# Side-chain requirements of a helical minibinder against NusB

A protein surface that mixes aromatic and aliphatic side chains with amides and charges poses a double problem: a binder must cover the nonpolar groups while leaving the polar ones access to water or to a new partner. The target here, the transcription antitermination protein NusB from a Gammaproteobacteria bacterium, presents such a surface.

Target sequence: MNKPSSSVAQSSPRHRRQSRRVLLQAIYQWDMAGSTEKDMVQFFTDEGSLDKADKRYFHDCLHGVMRGVKDLDRAFEPYLDRTLSELNPVERSCLRAGCYELIEREDVPFKVIINEWVDLAKLFGAQDSYRYINAVLDAVARTAREREE

The starting binder has 81 residues in three helices, and meets the target mainly through helix 1.

Starting sequence: ERERERERQEFFRELAFNLIKFFLKKVRKKSTPEEIEKEKKSLQRRLEEIAKEGLDDDFKSAVEYVEELIEKLKKEREEKQ

Predicted starting complex, target first:
Amino acid sequence: MNKPSSSVAQSSPRHRRQSRRVLLQAIYQWDMAGSTEKDMVQFFTDEGSLDKADKRYFHDCLHGVMRGVKDLDRAFEPYLDRTLSELNPVERSCLRAGCYELIEREDVPFKVIINEWVDLAKLFGAQDSYRYINAVLDAVARTAREREE
Amino acid sequence: ERERERERQEFFRELAFNLIKFFLKKVRKKSTPEEIEKEKKSLQRRLEEIAKEGLDDDFKSAVEYVEELIEKLKKEREEKQ
């Protein structure tokens, strides 16, 4: 007997951690090479990179960053000690994605968001980039998550 | 540490191959030789930037091989016009 289709997305800390890792690659690639949103989403779907990820979470975040990048940059830019273009591409990608989550993903505690993006910056960013990412995202969170303590 | 560096190299290696795969899917049967050449030069620039992350010689050789395959594809498209 056929079962009805389900739209429930996979959602666990491990799946979302993989989503963020792939998201960092996607935003980096988009920042460096440009592309349409459709081509980016289809590409990462077809490659199987999302097989162990929360696909809906990835798609939501990628869509939000690509469509809202100017508003995201405005949200964190006041806290930078250099220009947007002077940021290392990994740093810029982490800030864009982390800022999106802080503003738009109220279902995720802000400390989790910051820790996850700081961890990625530790792995893939320049030396000490993670301290910079932590400071900037913490500042964004004070405004975006003011009511969450 | 060594484990962190290995993971970092894997990340950028994946990113480089993803750029190559994205290029191959983007330059499909409808692309002109001029469009392919423009996209190839952009890809080469991006791969050089990623290579600065200290990727090993085995990876660099694999990337060069894929770039040679891209040149073969472009040449075949020109000959089958």

All structures and binding outcomes described here are computed, and none comes from an experiment. Each mutant is built on and compared with the current lead, the best design up to that point. Mutations always refer to the binder.

## Helix 1 and the adjoining face of helix 2

E7F+F11V leaves the binder's predicted hold on the target far looser than that of the starting design. In binder helix 1, E7 lies against target F124, while F11 fits among target R21, L24, Q25 and F124 and hydrogen-bonds to Q25 through its backbone. The mutant cannot be placed reliably on the target. Valine is probably too small to fill this site, although its effect is not separated from that of E7F.

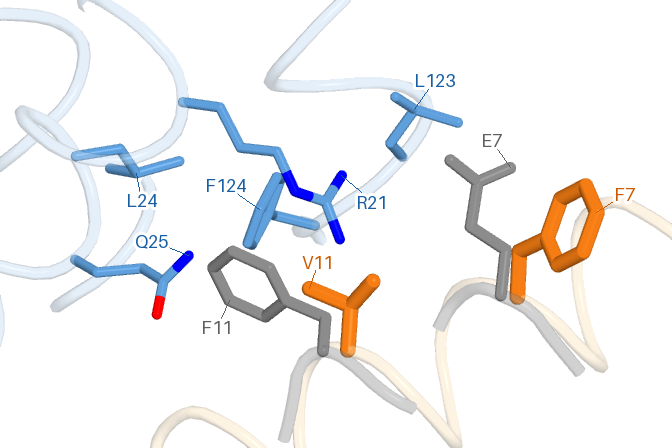
F11V and E7F near target R21, Q25 and F124, with old side chains in gray, new ones in orange and target residues in blue. These views use one predicted model apiece and draw its polar contacts as dashes; only those that persist from model to model count as bonds in the text.

The R8M+L15M+L19W variant loses a great deal of predicted affinity. Originally, binder R8 hydrogen-bonds to the backbone of target F124, and farther along helix 1, L15 rests on target Q25 and Y28 and L19 on target Q29. Methionine cannot donate arginine's hydrogen bond, and tryptophan may crowd the helix face, but without a dependable model of the complex neither explanation can be checked.

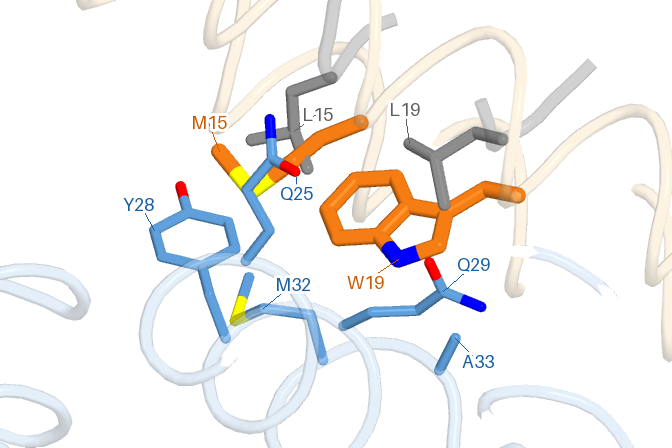
L19W and L15M with target Q25, Y28, Q29, M32 and A33.

E7W+L19F+E49P appears detrimental to binding in the prediction. The replaced binder residues contact target F124, Q29 and M32, respectively, and the placement of their successors is uncertain. Proline lacks a backbone amide hydrogen and could disturb helix 2, though either new aromatic ring could also be responsible.

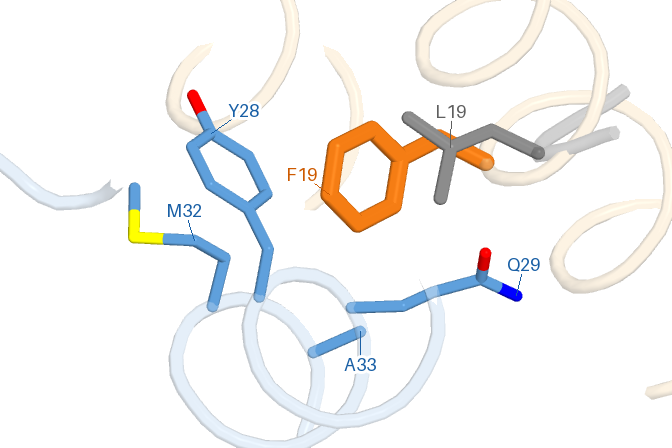
L19F beside target Y28, Q29, M32 and A33.

The R8K+E49L mutations largely spare predicted affinity and are not carried forward. Binder K8 only grazes target L123, F124 and G125, giving up arginine's hydrogen bond, and L49 does not maintain glutamate's contact with target M32. Neither original interaction therefore seems essential.

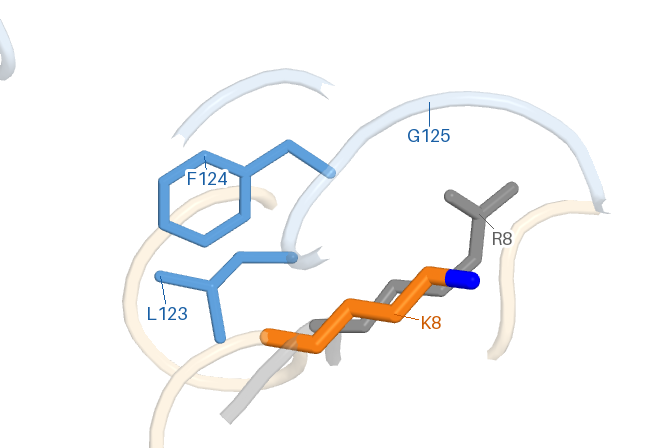
R8K near target L123, F124 and G125.

If the binder takes on R4L+N18D+K21R, its engagement with the target is expected to be severely impaired. In helix 1 of the starting design, R4 touches target L123, N18 and K21 lie against target F43, and K21 forms a salt bridge with target E47. No reliable binding geometry emerges for the mutant. Aspartate may be costly beside an aromatic ring and an acidic patch, but it is not tested alone.

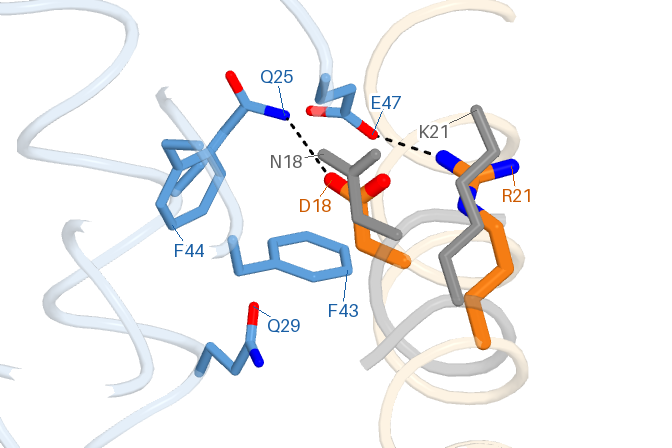
N18D and K21R with target Q25, Q29, F43, F44 and E47.

The R46A variant, modelled in complex with the target, is seemingly a stronger binder and becomes the current lead. In helix 2, R46 lies against target M32 and hydrogen-bonds to its backbone. Alanine keeps the packing without the bond, and binder I50 gains contact with target Y28. Removing a long, flexible side chain plausibly lets helix 2 settle against this nonpolar patch, which may be worth more than the lost hydrogen bond.

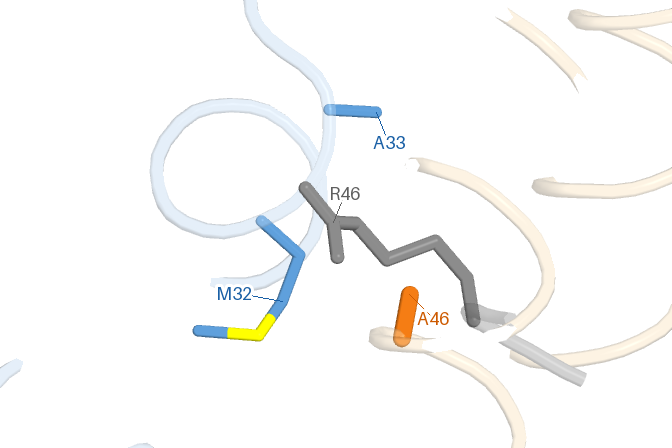
R46A beside target M32 and A33.

## The middle of helix 1 and the interface rim

F22Y+S42M leaves the predicted hold about as it was, so the R46A design remains the lead. Like phenylalanine, binder Y22 contacts target S35, D39 and F43, and it adds a hydrogen bond to D39. In helix 2, M42 rests on target A33, which serine only skims. The added contacts bring no clear net benefit, perhaps because an exposed hydrogen bond merely replaces one with water.

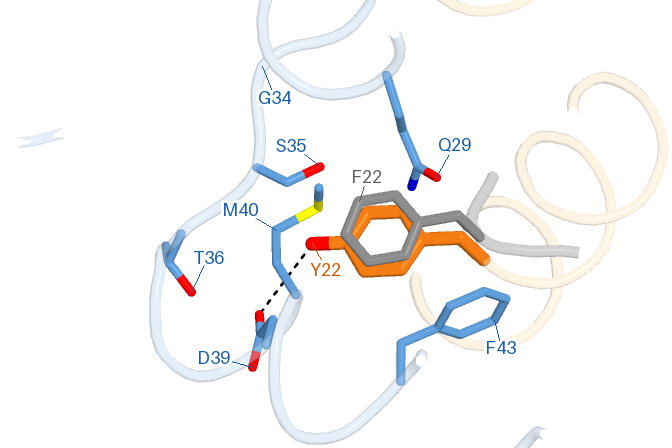
F22Y among target S35, D39, M40 and F43.

The L15N+K21W variant loses predicted affinity. Binder N15 still touches target Y28 and hydrogen-bonds to Q29, but lacks leucine's packing on Q25. Binder W21 stays on target F43 and forfeits the salt bridge to E47. Elsewhere, the bond from the binder's F11 backbone to target Q25 disappears, while binder K25 gains a salt bridge to target D39. Both reduced nonpolar coverage and the loss of lysine's charge could contribute.

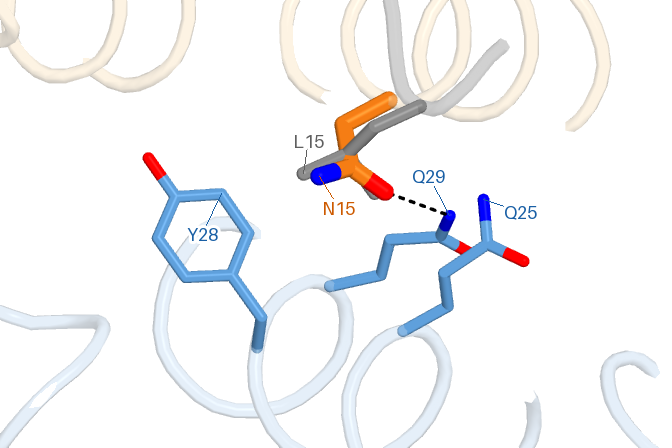
L15N with target Q25, Y28 and Q29.

S31K appears inconsequential for predicted binding and is not retained. The position lies in a binder loop, where neither serine nor lysine makes lasting contact with the target, so the added charge has no evident partner.

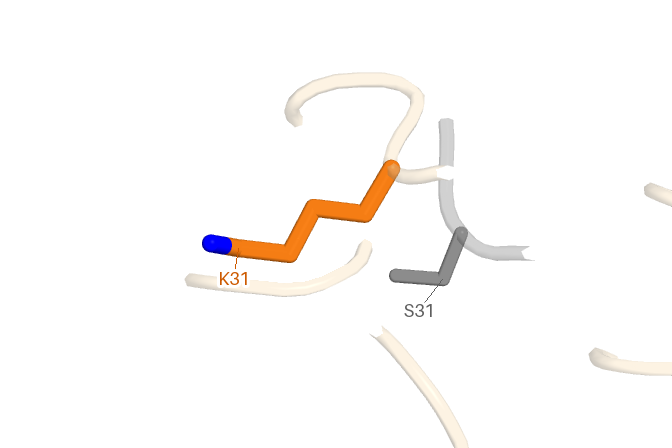
S31K, with no target residue near enough to be drawn.

The L15F mutation compromises predicted affinity. The ring keeps leucine's contacts with target Q25 and Y28 and also reaches L24. One helical turn away, however, binder F11 loses both its packing and its backbone hydrogen bond with target Q25. The larger side chain seems to disturb its neighbor, and new interactions, including binder N18 with target Q25 and binder K25 with target E47, do not compensate.

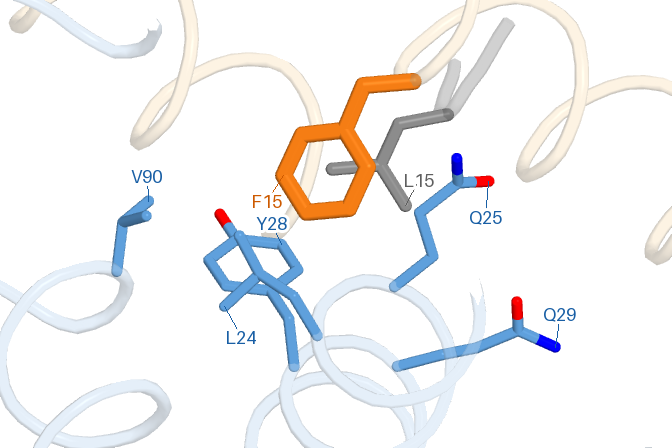
L15F among target L24, Q25, Y28, Q29 and V90.

If the binder takes on R2P+S42T, its engagement is expected to be enhanced, and both mutations join R46A in the current lead. Binder S42 only brushes target M32 and A33, whereas threonine, with its extra methyl group, packs against A33. Position 2 has no persistent target contact before or after, and lies in the first turn of helix 1, where proline is generally tolerated. The contacts point to T42, but neither mutation is tested alone.

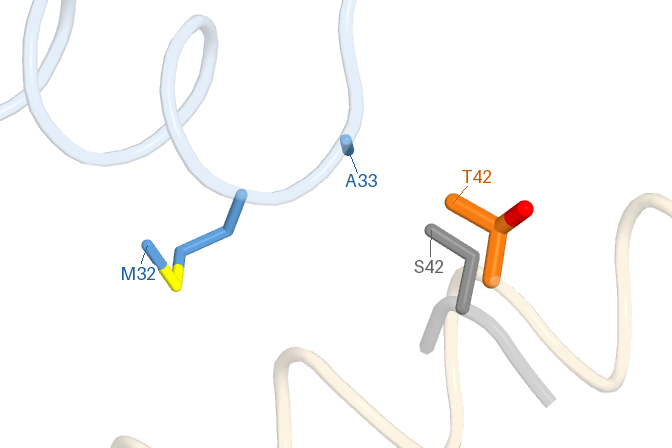
S42T next to target M32 and A33.

## The surface around target Q25

The L15F variant of this new lead, modelled with the target, is seemingly a weaker binder. Phenylalanine adds target Q29 to leucine's contacts with Q25 and Y28. Meanwhile, the binder's F11 backbone and E14 lose their hydrogen bonds to target Q25, and binder A46 parts from target M32. Extra bulk again appears to cost interactions elsewhere.

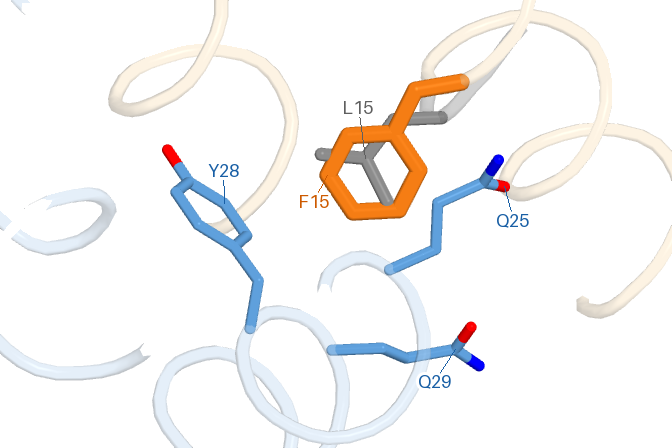
L15F beside target Q25, Y28 and Q29.

L15F+K26Q+D57E leaves the predicted hold looser than that of the current lead. Binder F15 extends to target L24, while F11 shifts away from target L24 and Q25 toward L123 and loses its backbone hydrogen bond. Binder Q26 makes only glancing contact with target D39, and position 57 in helix 3 stays out of the interface. The resemblance to L15F alone suggests that this mutation accounts for the decline.

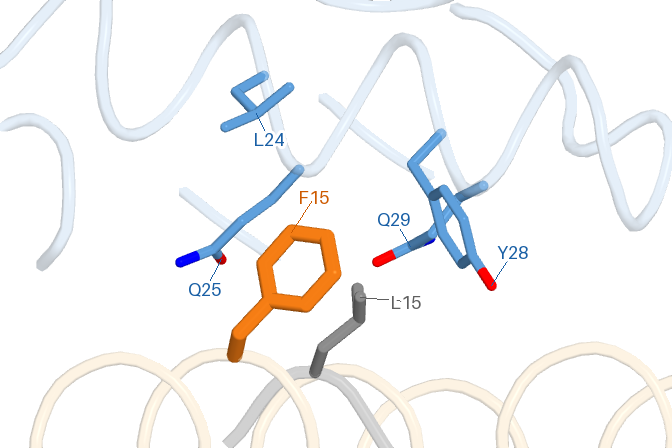
L15F with target L24, Q25, Y28 and Q29.

The L15F+D56N+R77L variant also loses predicted affinity. Binder positions 56, in a loop, and 77, in helix 3, engage the target neither before nor after. F15 contacts target Q25 and Y28 as leucine does, yet Q25 loses its hydrogen bonds with binder F11 and E14 and pairs with binder N18 instead. Every L15F mutant lacks the F11 backbone bond, which suggests that leucine's shape helps seat this stretch of helix.

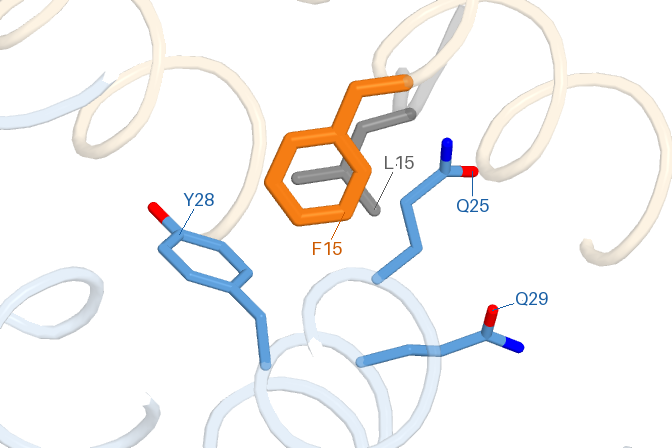
L15F against target Q25, Y28 and Q29.

## The two ends of helix 1

R4D+F11W+L19I appears beneficial to predicted binding, and this mutant becomes the current lead. Binder W11 retains phenylalanine's packing on target R21, L24, Q25 and F124 and its backbone bond to Q25. It also hydrogen-bonds to the backbone of target R21, as an indole NH can and a phenyl ring cannot. Binder D4 and I19 preserve the contacts with target L123 and Q29, respectively.

Nearby, binder E7 gains a salt bridge to target R21 and binder R8 reaches target L123, while binder A46 loses contact with target M32 and binder E53 loses a hydrogen bond to target N88. Tryptophan offers the most direct explanation for the gain, but the result belongs to the three mutations together.

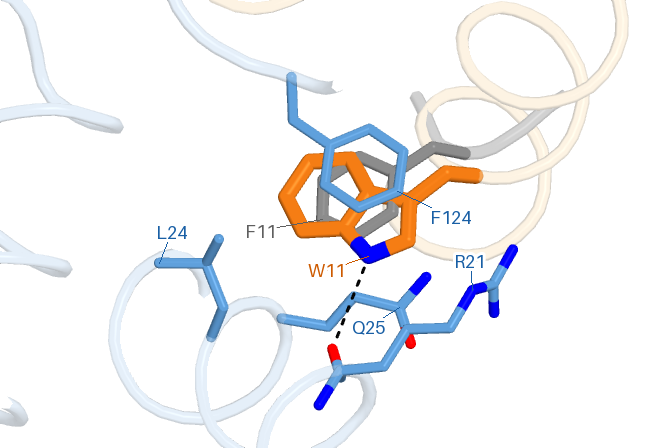
F11W among target R21, L24, Q25 and F124.

The E14Y+F22Y+K26P mutations compromise predicted affinity. Binder E14 forms a salt bridge with target R21 and a hydrogen bond with Q25, whereas tyrosine turns to target F44, E47 and S49. Binder Y22 keeps most of phenylalanine's contacts but not target M40, and P26, like the lysine it replaces, has no stable target partner. Because F22Y is tolerated in an earlier mutant, the likelier causes are the lost glutamate interactions or proline strain in helix 1.

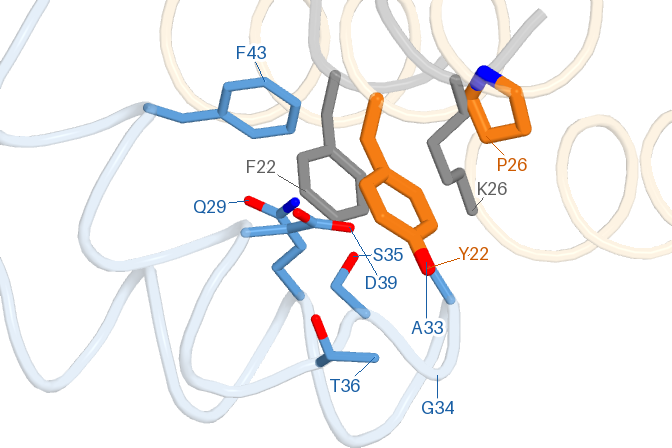
F22Y and K26P near target A33, S35, D39 and F43.

If the binder takes on E7H+K21P+T42E, its engagement is expected to be greatly impaired. Binder H7 loses the salt bridge to target R21 and scarcely reaches F124. Binder P21 gives up target F43 and E47, and binder E42 no longer rests on target A33. Binder W11 also loses its hydrogen bonds to target R21 and Q25. New contacts from binder I19 and F23 to target A33 suggest that helix 1 has shifted, possibly because of the proline, although each mutation removes interactions of its own.

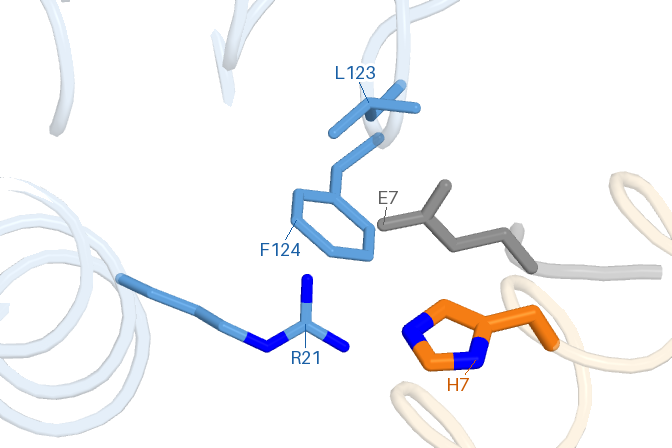
E7H with target R21, L123 and F124.

## The interface as a whole

The best design overall carries R2P+R4D+F11W+L19I+S42T+R46A. It is predicted to bind far better than the starting design, and its interface is modelled with confidence.

Final sequence: EPEDERERQEWFRELAFNIIKFFLKKVRKKSTPEEIEKEKKTLQRALEEIAKEGLDDDFKSAVEYVEELIEKLKKEREEKQ

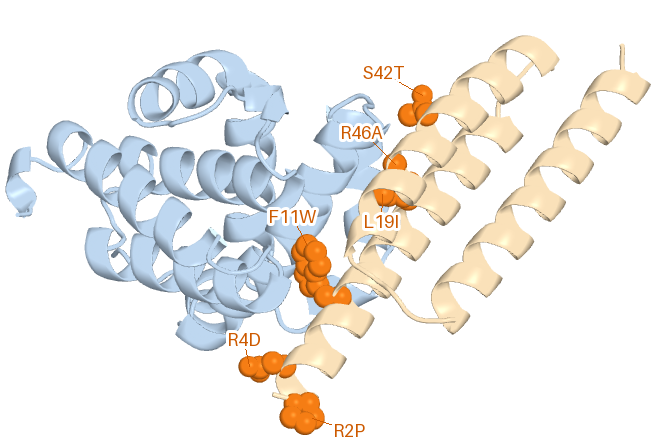
The final complex, with the target in pale blue, the binder in pale orange and side chains that differ from the start as orange spheres.

The predictions favor an interface carried by binder helix 1. Position 11 suits a large aromatic residue among target R21, L24, Q25 and F124, with tryptophan adding a hydrogen bond. Position 15 favors leucine against target Q25 and Y28, and position 19 accepts leucine or isoleucine against target Q29. Binder F12 covers target V90 and F124, while binder N18 and an aromatic residue at 22 lie on target F43. Complementary charges border this core, with binder E7 and E14 pairing with target R21 and binder K21 with target E47. On helix 2, the favored design has the compact T42 against target A33, alanine in place of arginine at 46, and I50 against target Y28.

The most consistently disfavored change is phenylalanine at position 15. On the less direct evidence of combined mutations, the predictions also argue against a small residue at 11, aspartate at 18, aromatic bulk at 19, removal of the bordering salt bridges, and proline beyond the first turn of an interface helix. Added contacts alone are a poor guide at this site, where the models favor side chains that fit while preserving the hydrogen bonds around target R21 and Q25.